Nanobody replacements against RuvA

The target is the Holliday junction branch migration complex subunit RuvA, from the Parcubacteria group: MIYSVSGTLSLKRENLIVVEAGGVGYKLFVAENVAQSLPPIGSQVKVFSYLNLKQDGLDLYGFASEAELRLFERLISVNGVGPKSALGILSVTKIDQLVAAINGGKVELLTRASGVGKKTAERVVLDLKGKLSIEGPESRQALSLMESDVELEETLASLGYSRQQAKIAISKIDPAISGFKDRLKEALKKTKG

The starting binder is a nanobody: QVQLVESGGGLVQAGGSLRLSCAASGYTVSTNDMGWYRQAPGKERELVAGIGPREGRTYYADSVKGRFTISRDNAKNTVYLQMNSLKPEDTAVYYCAAPSPNTYFWDYWGQGTQVTVSS

Modelled complex:
């Protein structure tokens, strides 16, 4: 099983990319929005993957995140849903909206995917309704960061910095730094207090 | 380490009410999804109610709509399930659940609390 590929993006088409790693060009089928979201050819990328074994070959499907890969794997477990149909379903709208629609029983949205009729869409909803979270991981992560930034501002204010000084310092924190304590230390360095 | 601890289960007569609580530690309720599942004897686990971090983002199973209400107290890092007009069919072990950070699926579970509704 190939879980992910990290390497140089060497080809980008509407529904297909190639990632060069270790002297091997990995061809991955992707959704259009994933291809469009990738950086320019020549860039380093990491793509999550699903290996589909066929009678006469192998196909590799690519995803922007582990969460998308796991959702794709759950979709193909539904009777009548193959890899191409599952990729289509993931592409009909933003994934957070798709998850809400499945939980809400909105069969019609899924039928926008090529090769997905009403019966297949109903089967997907029946199997997945009530098994998916309310909001997606990207939305939850963004809200967590916003709440952390509010807490940082309040802490800096308690140490005597103005609201403007706090906002500027927070905006300068290296995005790779996580955790309240480490972010606070970095913000304090940026304040020249 | 994530811990979800349910409380408030018990025996209640049909038509009565119970309020379940789920205290979370190692997991921030205010910015995450929380859910209540139940499992009746011989049945598959089902999501009864769910709540997302944004206002108005809730889910209810058809069998409990209008009777059950999910809510949370961010200051106490706790989620609640208010269960009204209880029926014998609501008898089950109720589980608090939460998704792990990078998924659309419910990966963290409490140990469950028994709710028994007598006729």
């Amino acid at each position: 099983m190939i879980y992910s590929v990290s390497g140089t993006l060497s080809l980008k088409r509407e529904n297909l990319i190639v990632v060069e790693a270790g002297g091997v060009g990995y061809k991955l089928f992707v959704a259009e929005n994933v291809a469009q979201s990738l950086p320019p050819i020549g860039s380093q990328v990491k793509v999550f993957s699903y290996l589909n074994l066929k009678q006469d070959g192998l196909d590799l499907y690519g995803f922007a995140s582990e969460a998308e890969l796991r959702l794709f794997e759950r979709l193909i477990s539904v009777n009548g849903v193959g890899p191409k149909s599952a990729l289509g379903i993931l592409s009909v709208t933003k994934i957070d909206q798709l998850v809400a629609a499945i939980n809400g029983g909105k069969v019609e949205l899924l039928t926008r995917a090529s090769g997905v009729g009403k019966k297949t869409a109903e089967r997907v909803v029946l199997d997945l309704k009530g098994k998916l979270s309310i909001e997606g991981p990207e939305s939850r992560q963004a809200l967590s960061l916003m709440e952390s930034d509010v807490e940082l501002e309040e802490t800096l204010a308690s140490l005597g910095y103005s609201r403007q000084q706090a906002k500027i310092a927070i905006s300068k924190i290296d995005p790779a730094i996580s955790g309240f304590k480490d972010r606070l230390k970095e913000a304090l360095k940026k304040t020249k207090g | 380490q994530v811990q979800l601890v349910e409380s408030g289960g018990g025996l209640v007569q049909a038509g009565g009410s119970l309020r379940l609580s789920c205290a979370a530690s190692g997991y921030t309720v205010s910015t995450n999804d929380m859910g209540w599942y139940r499992q009746a004897p011989g049945k598959e686990r089902e999501l009864v109610a769910g709540i997302g971090p944004r206002e108005g983002r809730t889910y209810y199973a058809d069998s409990v709509k209008g009777r059950f209400t999910i809510s949370r107290d961010n200051a106490k890092n706790t989620v609640y399930l208010q269960m009204n007009s209880l029926k014998p069919e609501d008898t089950a072990v109720y589980y608090c659940a939460a998704p792990s950070p990078n998924t659309y699926f419910w990966d963290y579970w409490g140990q469950g609390t028994q709710v028994t509704v007598s006729s």

Numbering is sequential along each chain, with no antibody scheme. The site centers on the target's loop from Lys129 to Gly136 and the surrounding helices, which carry Arg70, Val99, Arg140 and Glu147. The binder's CDR3 lies against the loop and helices, CDR1 and CDR2 cover target Glu135 and the helix beyond it, and the framework meets target Gly130. All structures and outcomes here are predicted; none is measured.

Trial 1 puts serine in place of Thr31 in CDR1 and lysine in place of Arg54 in CDR2, and the modelled interface deteriorates. Serine keeps target Leu143 and Ser144 but loses Glu147. Lysine still lies against target Glu135, without arginine's salt bridge to it or hydrogen bond to Ser139. Either replacement could be responsible.

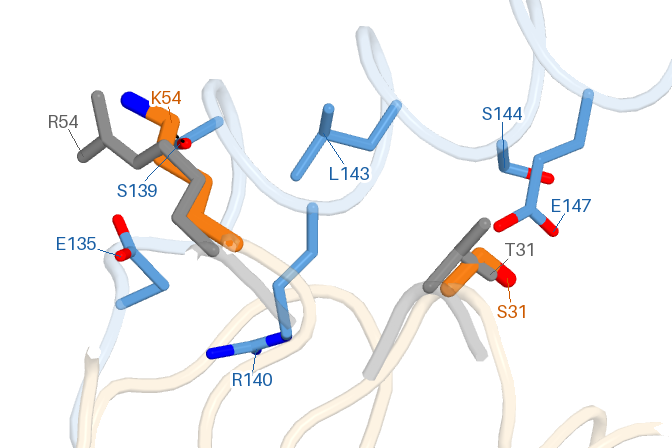
Ser31 and Lys54 near target Glu135, Ser139 and Glu147, with old side chains gray, new ones orange and target residues blue. In every panel, a dashed line is a polar contact in that particular model; the text follows the consensus of the predictions, so the two can differ.

Trial 2, histidine in place of Tyr104 and arginine in place of Trp106 in CDR3, is strongly disfavored by the calculation. The tyrosine nestles among target Ala67, Leu71, Ile95 and Val99, while the tryptophan covers Lys131 through Ile134. The variant cannot be placed reliably, perhaps because it gives up so much nonpolar surface.

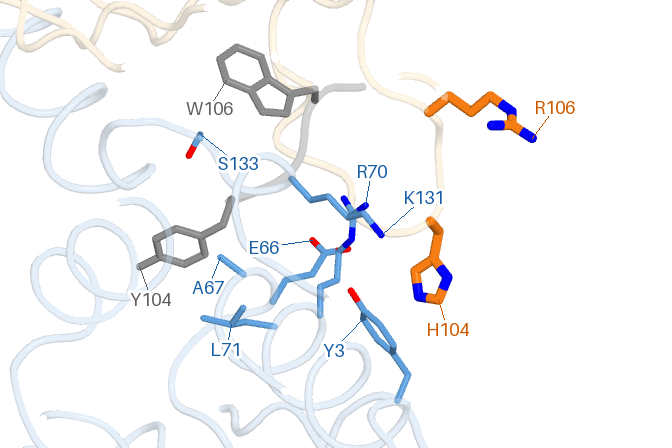
His104 and Arg106, overlaid on the earlier pose, near target Ala67, Leu71 and Ser133.

In trial 3, glutamate in place of Asp33 in CDR1 is predicted to impair binding severely. Aspartate hydrogen-bonds to the target backbone at Ile134 and Glu135 and pairs with Arg140. Glutamate keeps the charge but yields no dependable pose, suggesting that this network cannot accommodate an extra methylene.

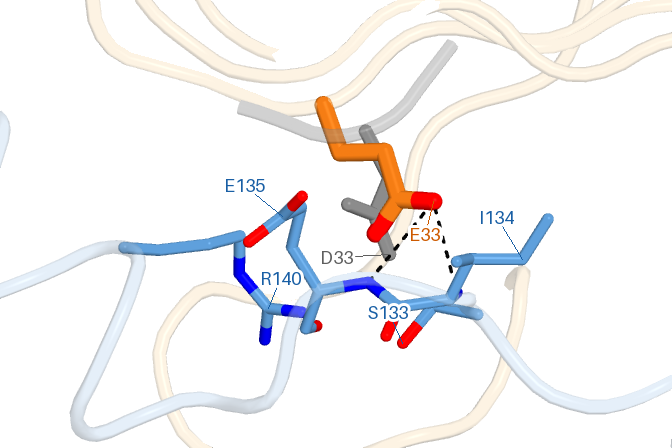
Glutamate in place of Asp33, with target Ile134, Glu135 and Arg140.

The calculation disfavors trial 4, valine in place of Tyr104 with leucine in place of Phe105. Valine retains target Ile95 and Val99 but loses the wider packing and the hydrogen bond to Asp96. Leucine keeps target Arg70 and Arg74 while losing Leu71 and Leu132. The smaller side chains apparently underfill the space the rings occupy.

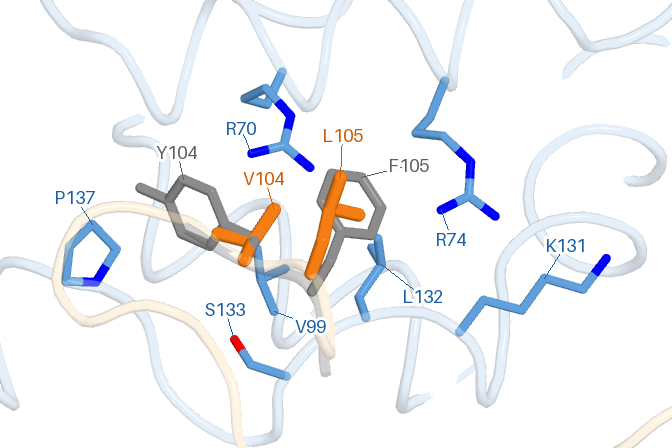
Val104 and Leu105 with target Arg70, Arg74, Val99 and Leu132.

Trial 5 puts leucine in place of Gly50 in CDR2, leaving predicted binding about the same. Leucine rests against target Ile134, which glycine only grazes, but binder Asp33 loses its salt bridge to target Arg140. Gains and losses may cancel, and the starting design stays.

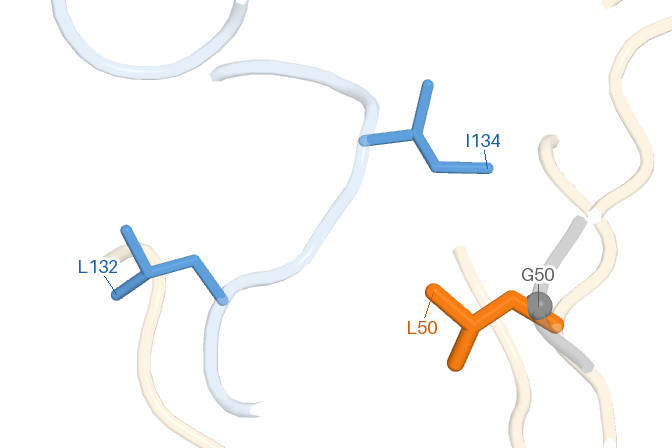
Leucine in place of Gly50, with target Leu132 and Ile134.

With lysine in place of Ile51 in CDR2, trial 6 improves the modelled interface. Both residues merely brush target Ile134, so direct contacts do not explain the gain. Lys51 is carried forward in the best design so far, whose modelled contacts differ somewhat from the starting ones.

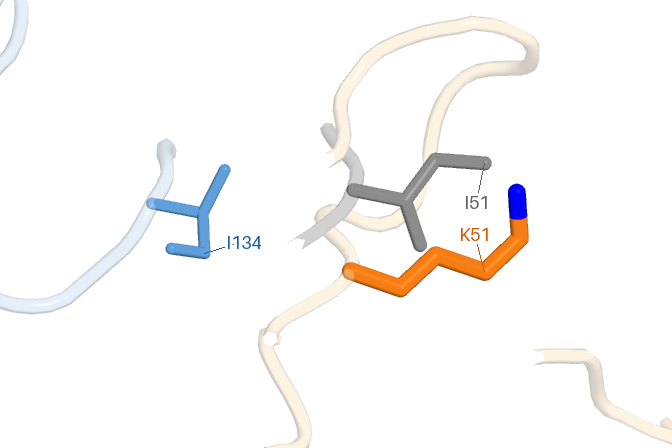
Lysine in place of Ile51, with target Ile134.

Trial 7, valine in place of Arg57 in CDR2, is predicted to impair binding. Both side chains touch target Glu135, so the contacts offer no clear cause. Removing a positive charge beside that carboxylate may be the cost.

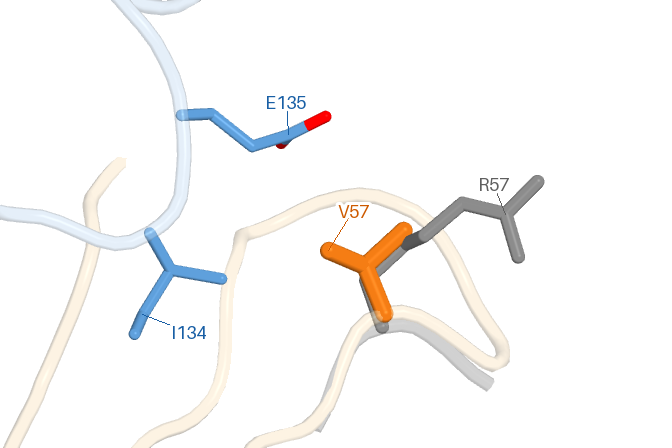
Valine in place of Arg57 near target Glu135, with the old binder overlaid on the new pose.

Trial 8 combines leucine in place of Thr31 with asparagine in place of Pro53, and the calculation strongly disfavors it. In the best design so far, Thr31 has no consistent partner and Pro53 leans on target Glu135. The variant has no reliable placement. Losing proline could loosen CDR2, but the replacements cannot be separated.

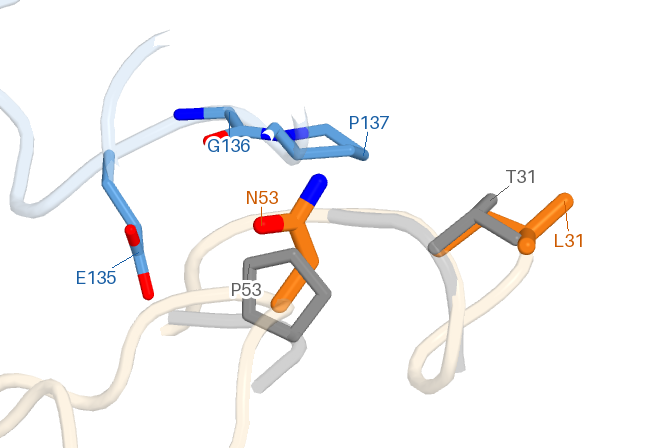
Leu31 and Asn53, overlaid on the earlier pose, with target Glu135, Gly136 and Pro137.

In trial 9, with tyrosine in place of Phe105, the modelled interface deteriorates sharply. Tyrosine gains a hydrogen bond to the backbone of target Arg70 and keeps Leu132, but loses Leu71 and Arg74. The added hydroxyl seems to disturb a close nonpolar fit.

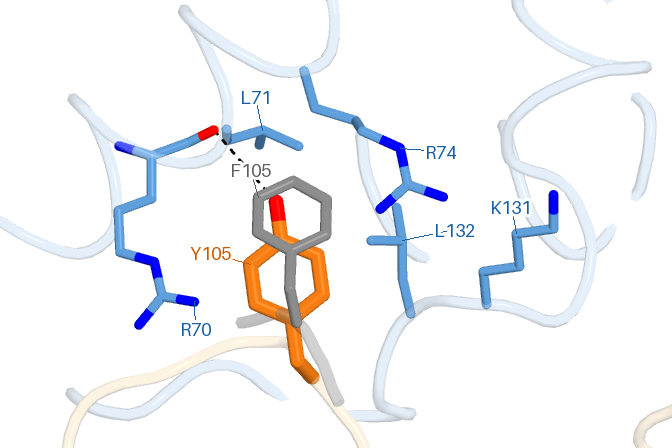
Tyrosine in place of Phe105, with target Arg70, Leu71, Arg74 and Leu132.

Histidine in place of Trp106, in trial 10, is predicted to impair binding greatly. Tryptophan spans target Leu132 to Ile134 and hydrogen-bonds to the Leu132 backbone, whereas histidine touches only Ser133. The smaller ring probably cannot supply both coverage and a well-placed donor.

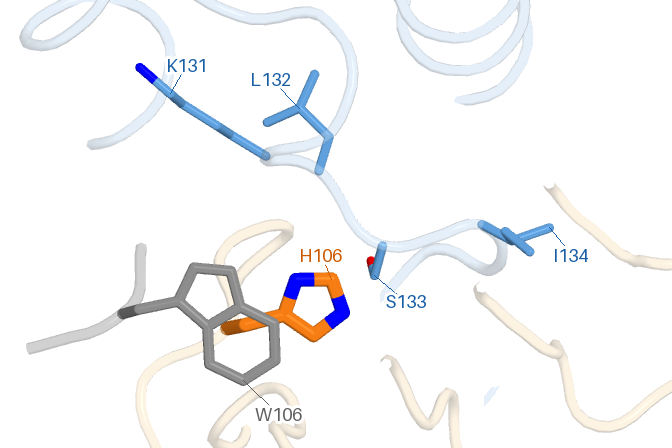
Histidine in place of Trp106, with target Lys131 through Ile134.

Trial 11 puts histidine in place of Tyr59 in CDR2 and is disfavored by the calculation. Tyrosine lies against target Gly130, while histidine only skims target Asn103 and Ile134. The larger ring may be needed to reach the loop.

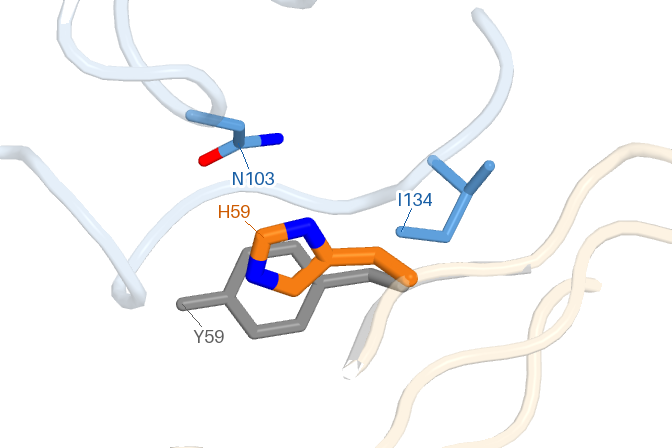
Histidine in place of Tyr59 near target Asn103 and Ile134, with the old binder overlaid on the new pose.

In trial 12, leucine in place of Trp106 is heavily disfavored by the calculation. No trustworthy pose emerges. Leucine lacks the broad ring and the side-chain donor for target Leu132, so hydrophobicity alone appears insufficient here.

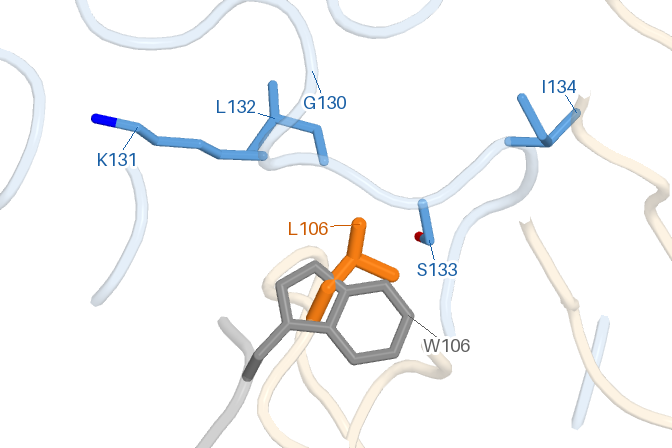
Leucine in place of Trp106, with target Gly130 through Ile134.

Trial 13 pairs asparagine in place of Arg54 with threonine in place of Ser100 in CDR3, and predicted binding is essentially unchanged. Where arginine now only grazes target Glu135, asparagine hydrogen-bonds to Glu147 and the Leu143 backbone. Threonine, like serine, hardly engages the target. The new bonds bring no evident net gain, and neither replacement is kept.

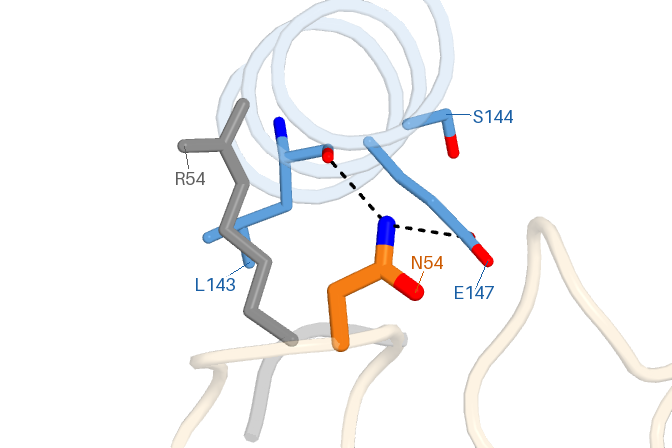
Asparagine in place of Arg54 near target Leu143 and Glu147, with the old binder overlaid on the new pose.

Trial 14, glycine in place of Asn102 and arginine in place of Tyr104, is predicted to impair binding severely. Asparagine scarcely meets target Ala67, whereas tyrosine sits against Ala67, Ile95 and Val99. The variant's pose is uncertain. A charge in that nonpolar patch, a more flexible CDR3, or both could be responsible.

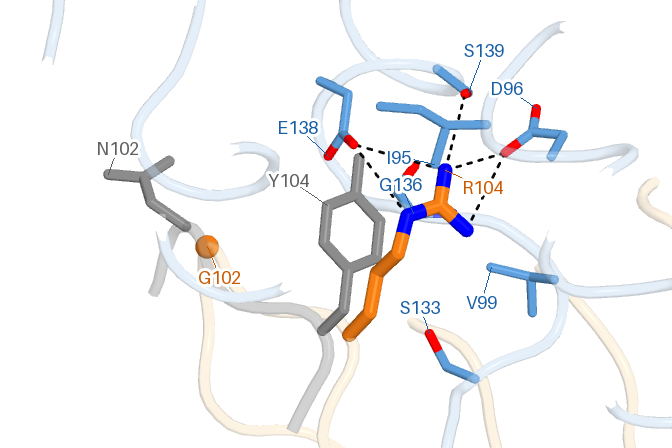
Gly102 and Arg104 with target Ile95, Asp96 and Val99.

Trial 15 has tryptophan in place of Gly50 and glutamate in place of Pro53, a pair the calculation strongly disfavors. The original residues sit by target Ile134 and Glu135, and the variant finds no convincing pose. Crowding by tryptophan and repulsion between glutamates are both plausible.

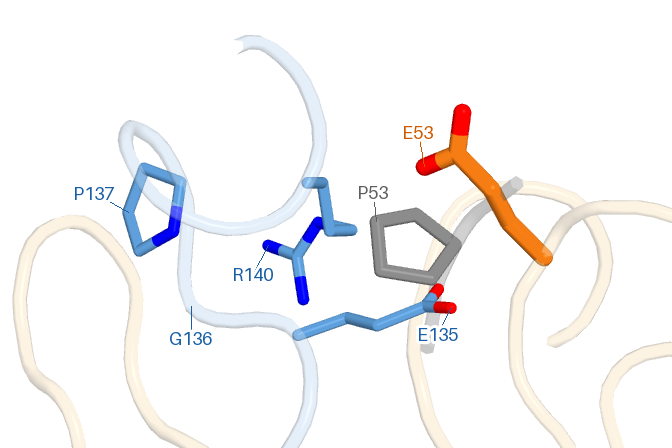
Glutamate in place of Pro53, with target Glu135 and Arg140.

With methionine in place of Thr31 in trial 16, the modelled interface deteriorates. Methionine reaches target Leu143, Ser144 and Glu147, where threonine makes no steady contact, and binder Arg54 and Arg57 rearrange their contacts. The added packing leaves the decline unexplained.

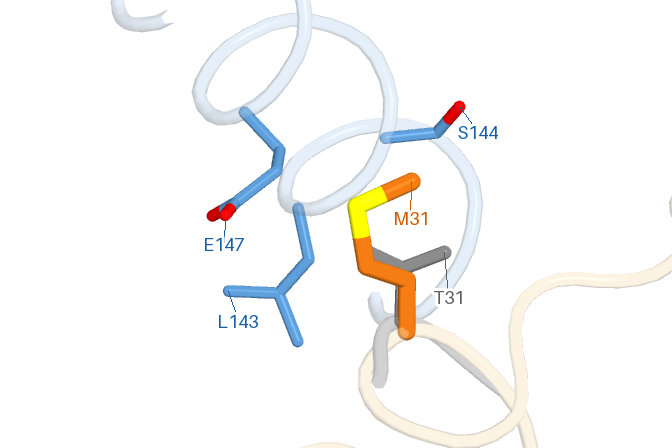
Methionine in place of Thr31 near target Leu143, Ser144 and Glu147, with the old binder overlaid on the new pose.

Trial 17 puts lysine in place of Arg54 and aspartate in place of Thr103 in CDR3, and is predicted to improve binding. Both old residues touch the target only lightly. Lysine now lies against target Glu147, while aspartate meets Ala67, forms a salt bridge with Arg70 and hydrogen-bonds through its backbone to Arg140. Complementary charges plausibly help, though neither replacement is tested alone and Lys54 also appears in the disfavored trial 1. Both are kept.

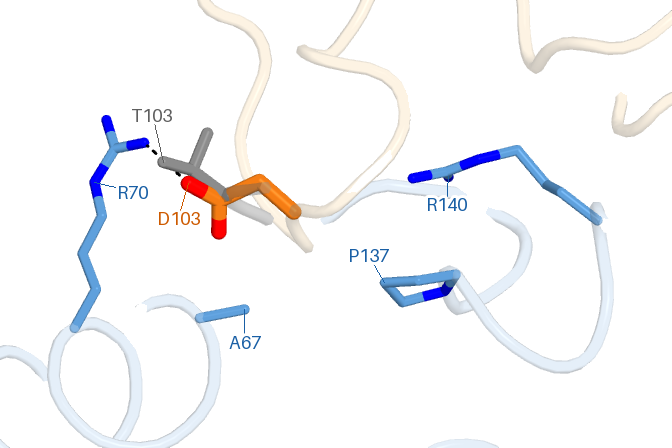
Aspartate in place of Thr103, with target Ala67, Arg70 and Arg140.

The best design overall carries Lys51, Lys54 and Asp103, has a confidently modelled interface, and is strongly favored over the start: QVQLVESGGGLVQAGGSLRLSCAASGYTVSTNDMGWYRQAPGKERELVAGKGPKEGRTYYADSVKGRFTISRDNAKNTVYLQMNSLKPEDTAVYYCAAPSPNDYFWDYWGQGTQVTVSS

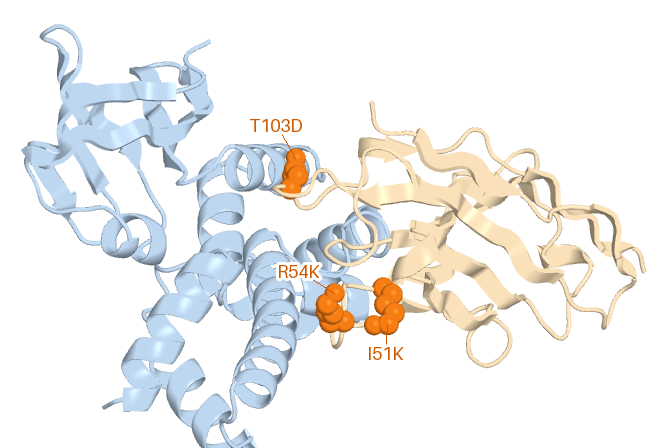
The final complex, target pale blue and binder pale orange, with changed side chains as orange spheres.

Against this target, the predictions favor an aromatic CDR3: Tyr104 on the target's Ala67, Ile95 and Val99 patch with a hydrogen bond to Asp96, Phe105 against target Leu71 and Leu132, and Trp106 along the target loop. They also favor the short Asp33 between that loop's backbone and target Arg140, and Tyr59 beside the loop. Around this core, the preferred design matches charges, with binder Asp103 and Asp107 at target Arg70, binder Arg57 at Glu135 and binder Lys54 near Glu147. Binder Lys51 is favored without a clear contact explanation. The calculations argue against shrinking the aromatics, adding a hydroxyl to Phe105, lengthening Asp33, or assuming that extra packing at binder positions 31 or 50 will help.